# Shaping a minibinder against a mycobacterial TetR regulator

The target is a TetR family transcriptional regulator from Mycobacterium, possibly a single domain of it.

Target sequence: MSEDDQHQFIEHVASRMGVDARIEIRPALLVHTSLGTVKFVFDRWLSTDPPSSPIFHVQMDQVLRIALAGFR

Starting binder: SEATLIKKLKKIVKKAKKKGLSPLELLEQLDKVIDGYGLDPDEELKIITTVFMEVIKDNMDDADDDDDDDDADDIIDYAMFIGAIVAVIKLI

Co-folded model of the target and the binder:
Amino acid sequence: MSEDDQHQFIEHVASRMGVDARIEIRPALLVHTSLGTVKFVFDRWLSTDPPSSPIFHVQMDQVLRIALAGFR
Amino acid sequence: SEATLIKKLKKIVKKAKKKGLSPLELLEQLDKVIDGYGLDPDEELKIITTVFMEVIKDNMDDADDDDDDDDADDIIDYAMFIGAIVAVIKLI
């Protein structure tokens, strides 16, 4: 994804959090953590032969909840 | 119905890349449709991840469709970006 797209997403997250993205690090950290987490789960799923689709969304939900728990 | 919602969302995601929508524009279109169904956040997360999983699987199966060599890779990247957006929305 382009850096412009990531920046737009970070600005959106900062707005929803009610903070200034240029001052607060949390929106950028949330975006980058979420992207890395989603990529991790997806790469693992694609590495499965054959890919197990029935548990993909369960694993995605579980891993995202774990990765983002520190931001609560 | 849940199947109808998933079908609508899949169409939006698949068309977003061809229309050149930004990730934020795609989020707004998905959010508009989902809001019409009045789902709780856990159901929204489940539906969104299911939609992206199915789009990714369809794209892998449809890779031999015309004009989609670059589209296939871009759609996978797009789906991962939107998955991250959904995660952030659920957290907020």

The starting design is a helical minibinder of 92 residues. Its helix 4 lies along a largely hydrophobic target surface, with binder M80 against target V38, K39 and F42, and binder F81 against target M1, D5, Q6, F9 and L35. Helix 3 covers target W45, F56 and H57, while helix 2 touches target D5 and H12. Binder D42 and K90 form salt bridges with target R65 and D61, respectively.

All structures and binding changes here are computed predictions, not measurements. Each round applies its mutations to the running best, initially the starting design.

## Round 1

T49V/M53G/K57L leaves predicted affinity about the same. Binder G53 gives up most of methionine's packing on target W45, S53 and F56. However, V49 adds target F56 and M60, and L57 reaches target W45 and P51, perhaps compensating. The starting design stays.

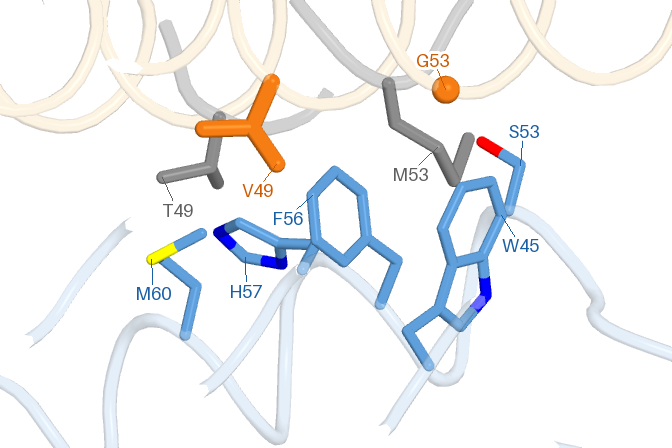
T49V and M53G beside target W45, F56 and H57, with old side chains gray, new ones orange and target residues blue. Throughout, dashed lines are the polar contacts of just the one model drawn; some don't hold up in repeat predictions, and the text doesn't count them.

## Round 2

With P23Y/M80W/K90Y, predicted affinity holds steady. Binder Y23 gains target M1 and F9, but the bulky W80 loses target V38. Y90 removes both the salt bridge to target D61 and a possible repulsion from target R65. None is kept.

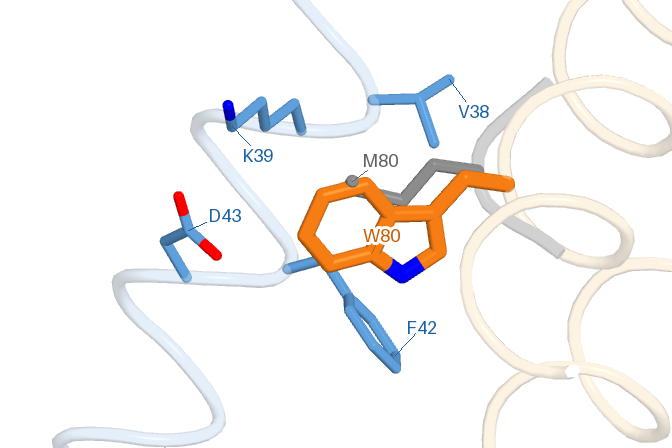
M80W beside target V38, K39 and F42.

## Round 3

P23G/F81Y/I85Q makes no real difference to predicted affinity and is set aside. Binder Y81 hydrogen-bonds to the backbone of target D5 but packs less widely than phenylalanine. Q85 still rests on target F9 despite its polar tip, while G23 only grazes target D5.

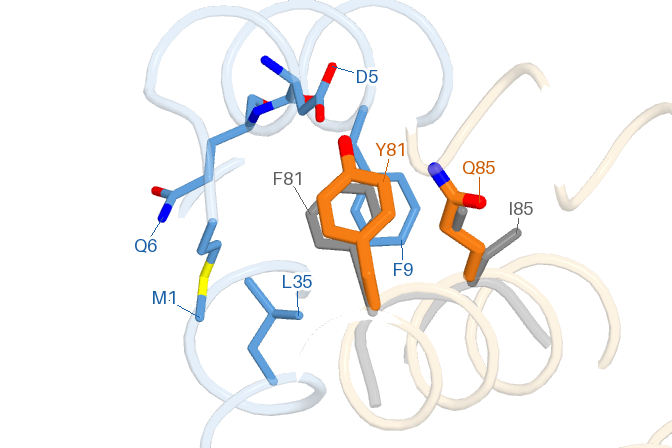
F81Y and I85Q near target D5 and F9.

## Round 4

Predicted affinity is essentially unchanged by K46E/I76V/V88A. Binder E46 nearly loses target H57, V76 keeps target F42, and A88 trades target V13 for L30. A new salt bridge between binder D31 and target R16 may offset the smaller side chains. The running best stands.

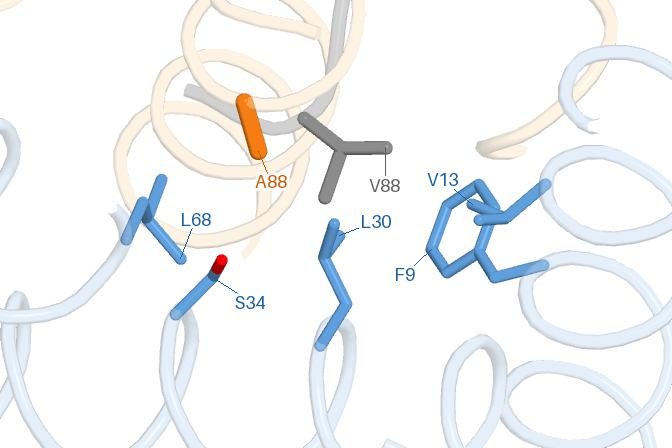
V88A near target V13 and L30.

## Round 5

L24F/L45R/A87K makes predicted affinity fall, and it is discarded. The variant cannot be placed reliably, so its contacts are unknown. Binder A87 originally sits against target L64, where burying a lysine could be costly, but any of the mutations might be responsible.

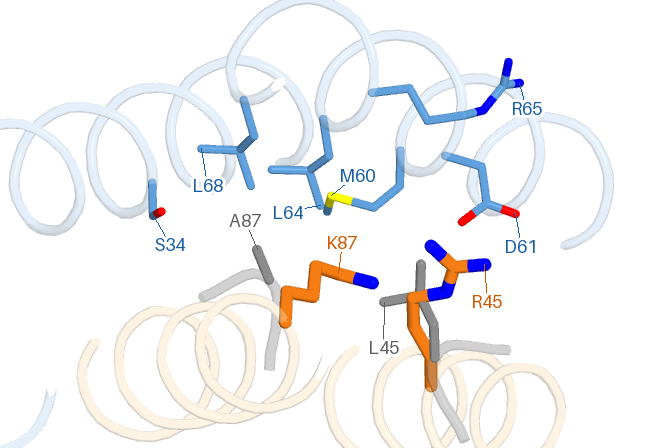
A87K and L45R with target D61, L64 and R65.

## Round 6

After M53L/V88Y/L91W, predicted affinity stays level. Binder L53 keeps methionine's partners and adds target H57. Y88 retains target V13 and hydrogen-bonds to target H12 and R16, while W91 exchanges target L30 for R65. The end of helix 4 apparently accommodates large rings, but these are not kept.

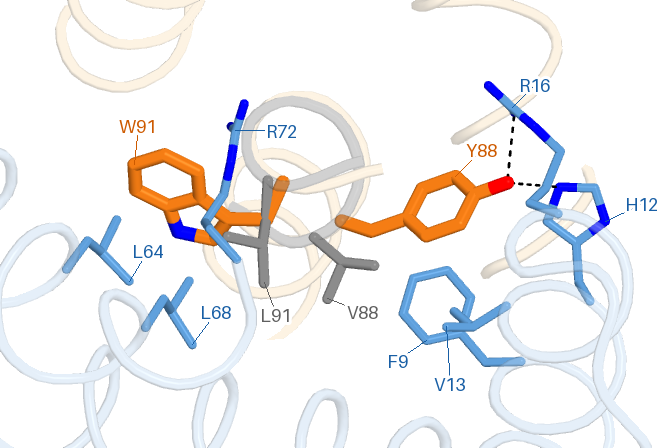
V88Y and L91W among target H12, V13, R16 and L68.

## Round 7

T49L/F81S/V88I has little effect on predicted affinity and is not adopted. Binder L49 adds target M60, and I88 adds target V31 and S34. S81 keeps only target M1, so either the added packing compensates or the phenylalanine contributes less than its reach suggests.

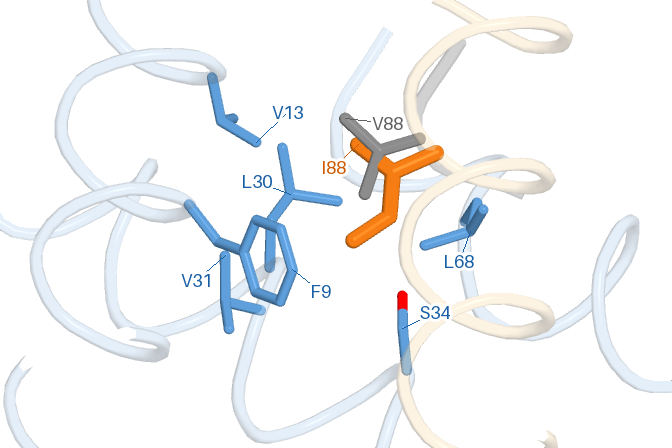
V88I beside target V13, V31 and S34.

## Round 8

Predicted affinity barely moves with A87M/V88L/L91F. Binder M87 adds target D61 to L64, and L88 adds target L30. F91 leaves that leucine for target F71 and R72, with a backbone hydrogen bond to R72. Extra contacts need not pay, and the starting design remains.

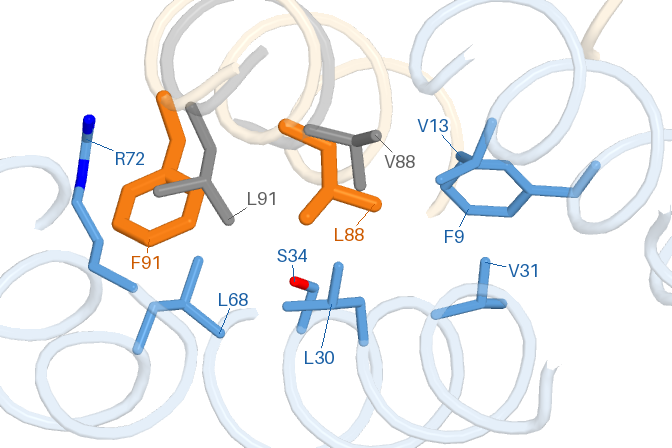
V88L and L91F near target V13, L30, L68 and R72.

## Round 9

Predicted affinity falls with L24F/D31R/A84L, so it is dropped. No trustworthy pose emerges. Leucine might crowd target S34 and L35, where binder A84 sits. Yet L24F also appears in round 5, which likewise lacks a reliable pose, making it a suspect too.

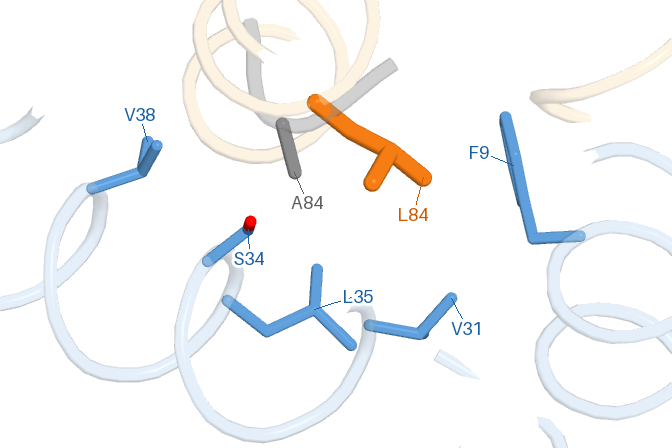
A84L with target S34, L35 and V38.

## Round 10

Y78M/A84I/I85V leaves predicted affinity where it was. Binder I84 keeps target S34 and L35 and adds V38, so size alone is unlikely to explain round 9. V85 still meets target F9, and binder position 78 has no stable target contact with either residue. Nothing carries forward.

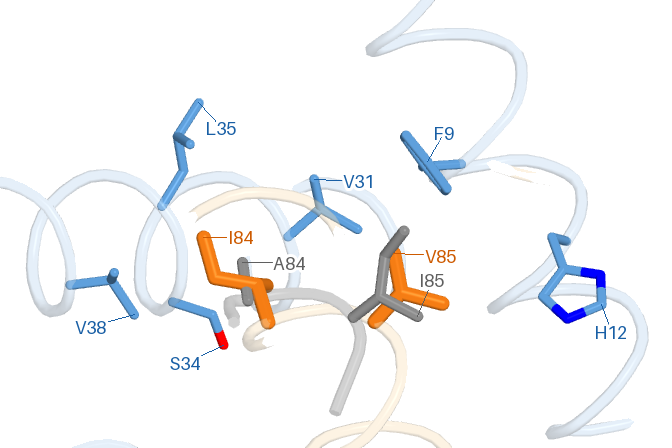
A84I and I85V near target F9, S34, L35 and V38.

## Round 11

M80F/F81H/I85Y brings no clear change in predicted affinity. Binder F80, like tryptophan earlier, keeps target K39 and F42 but loses V38. H81 packs less widely while hydrogen-bonding to target Q6, and Y85 hydrogen-bonds to target H12. Such exposed bonds compete with water and may add little. The running best is unchanged.

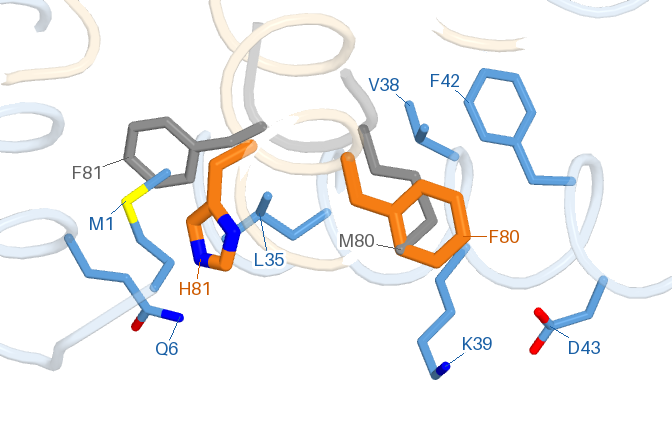
F81H and M80F near target Q6, L35, K39 and F42.

## Round 12

With I56V/M80I/L91M, predicted affinity rises. Binder I80 leaves target F42 but keeps V38 and K39 and gains M1 and L35. The flexible M91 retains target L30 and L68 while reaching F71 and R72. V56 keeps only target W45. Better-fitting aliphatic side chains plausibly explain the gain, though no mutation is isolated. This becomes the running best.

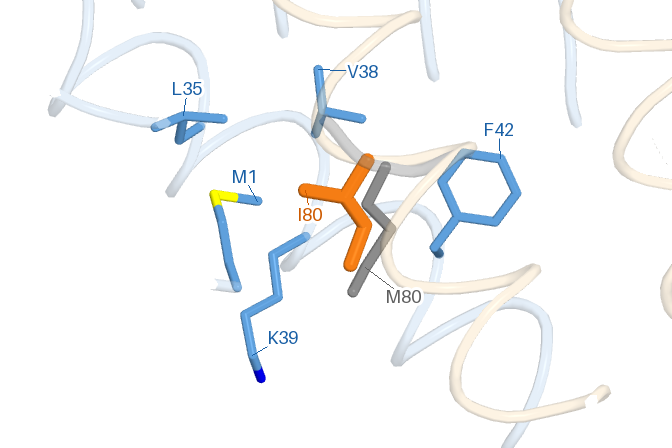
M80I among target M1, L35, V38, K39 and F42.

## Round 13

M60I/D71E/Y78M lowers predicted affinity and is rejected. Binder M60 only brushes target L46 beforehand, and none of the new side chains touches the target consistently. The contacts do not explain this loss.

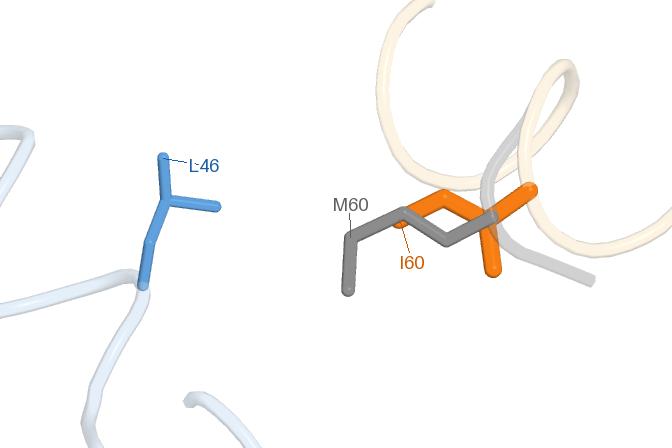
Binder M60I with target L46.

## Round 14

Predicted affinity falls with T50Y/I80D/M91L, and the running best stays. The binder shifts on the target. Binder Y50 loses threonine's hydrogen bond to target H57. D80 bonds to the backbone of target M1 but abandons L35, V38 and K39, as might be expected of a charge facing a hydrophobic patch. L91 keeps target L30 and gains M17 but loses L68, F71 and R72.

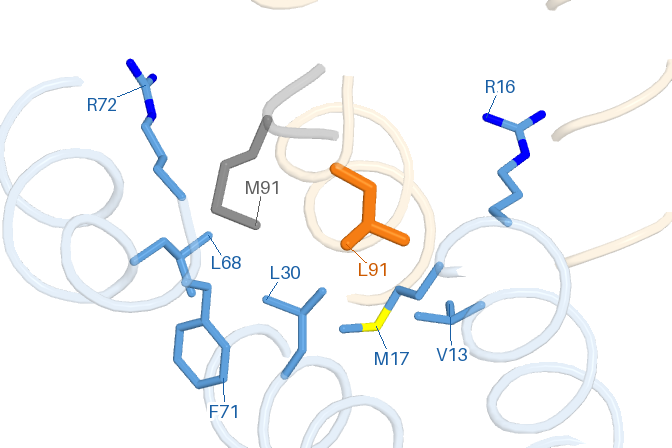
M91L near target M17, L30, L68, F71 and R72.

## Round 15

L24V/I80T/F81Y also makes predicted affinity fall and is not kept. Binder V24 adds target H12, and Y81 again bonds to the backbone of target D5. T80 retains target L35, V38 and K39, but it offers less hydrophobic surface and may bury a hydroxyl. Since F81Y was tolerated in round 3, I80T is a plausible, unproven cause.

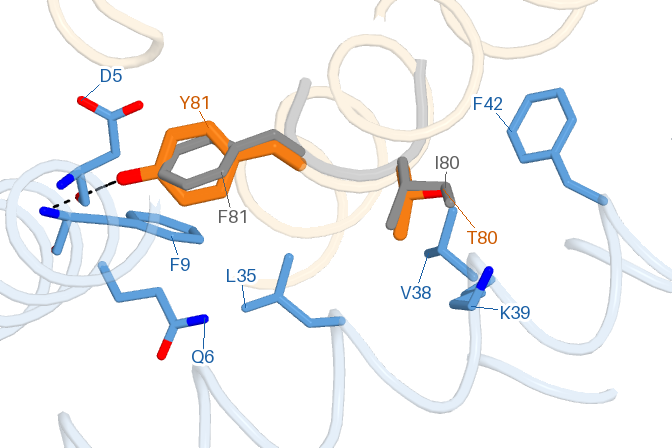
F81Y and I80T near target D5, F9, L35 and V38.

## Round 16

With I80R/F81L/I89V, predicted affinity falls. Binder R80 forms a salt bridge with target D43, but it lies near the like-charged K39 and loses isoleucine's packing. L81 keeps only target M1 and L35, and V89 hardly reaches target R16. The salt bridge seems a poor exchange for hydrophobic contact, and the round 12 design stays.

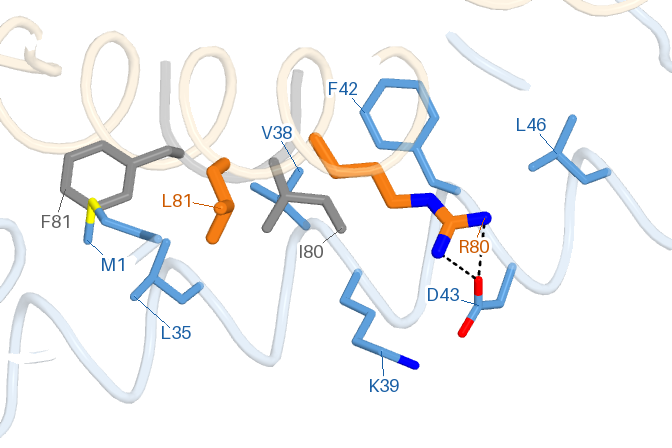
I80R and F81L near target L35, K39 and D43.

## Round 17

A79G/G83I/I85M makes predicted affinity rise sharply. Binder G83 barely meets target V38, whereas I83 packs against target V38, F42 and M60. G79 largely withdraws from target F42, perhaps making room, and M85 adds target H12 to F9. Filling a hydrophobic gap is the likeliest explanation, though the mutations are not separated. The gain comes despite binder T49 and T50 losing their hydrogen bonds to target H57. This is the new running best.

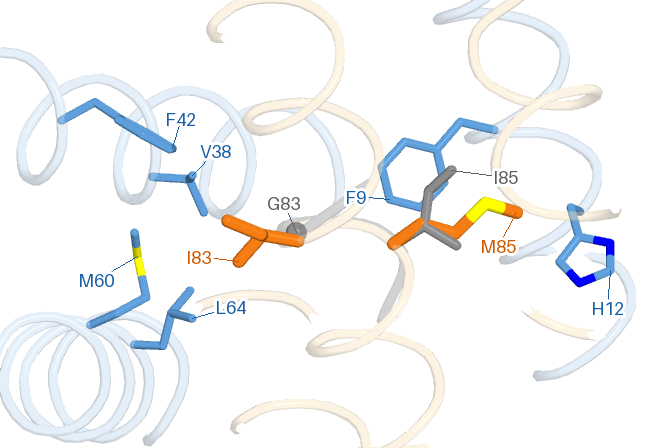
G83I and I85M among target F9, H12, V38, F42 and M60.

## Round 18

Predicted affinity rises with M53G/A72L/F81A, and all are kept. Binder G53 only skims target W45, S53 and F56, L72 makes no stable target contact, and A81 keeps just target M1. Elsewhere, binder M85 gains target M1, I89 gains target F9 and I92 gains target V13. Binder D42 also escapes the like charge of target D61. Removing bulk may let the helices settle differently, though the contacts leave the cause uncertain.

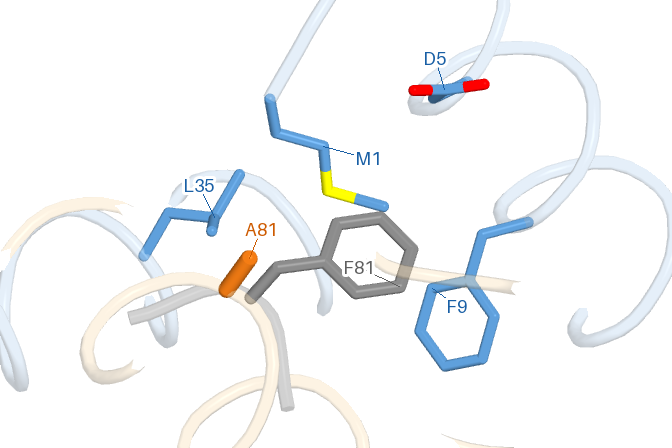
F81A beside target M1, D5, F9 and L35.

## The final design

The round 18 design is the overall best, with a confidently modelled interface and predicted affinity far above the start. It carries M53G/I56V/A72L/A79G/M80I/F81A/G83I/I85M/L91M.

Final binder: SEATLIKKLKKIVKKAKKKGLSPLELLEQLDKVIDGYGLDPDEELKIITTVFGEVVKDNMDDADDDDDDDDLDDIIDYGIAIIAMVAVIKMI

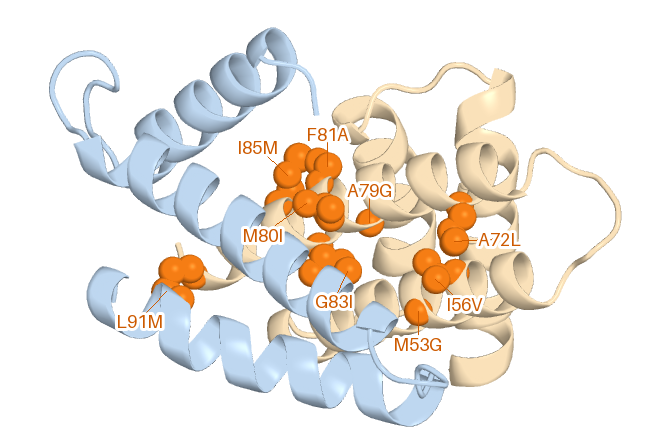
The final complex, with the target pale blue, the binder pale orange and side chains that differ from the start as orange spheres.

## What this target wants

The predictions favor a continuous hydrophobic face on binder helix 4, although every mutation was judged in combination. At its center, they favor isoleucine at binder positions 80 and 83, covering target V38, K39, F42 and M60. Binder A84 and A87 sit against target L35 and L64, respectively, and larger replacements bring no gain. Toward the end, binder M85, V88, I89 and I92 cover target F9, V13 and M17, while flexible M91 spans target L30, L68, F71 and R72.

Helix 3 supports this face, with binder T49 on target F56, H57 and M60, and binder V56 and K57 on target W45. Binder positions 53 and 81 can be small despite their broad starting contacts.

The predictions argue against polar or charged residues at binder position 80, since every such variant loses predicted affinity. L24F warrants caution, as do its companions L45R, A87K, D31R and A84L, because those variants lack reliable poses. Overall, the predictions favor well-fitted aliphatic packing over extra aromatic bulk, hydrogen bonds or salt bridges.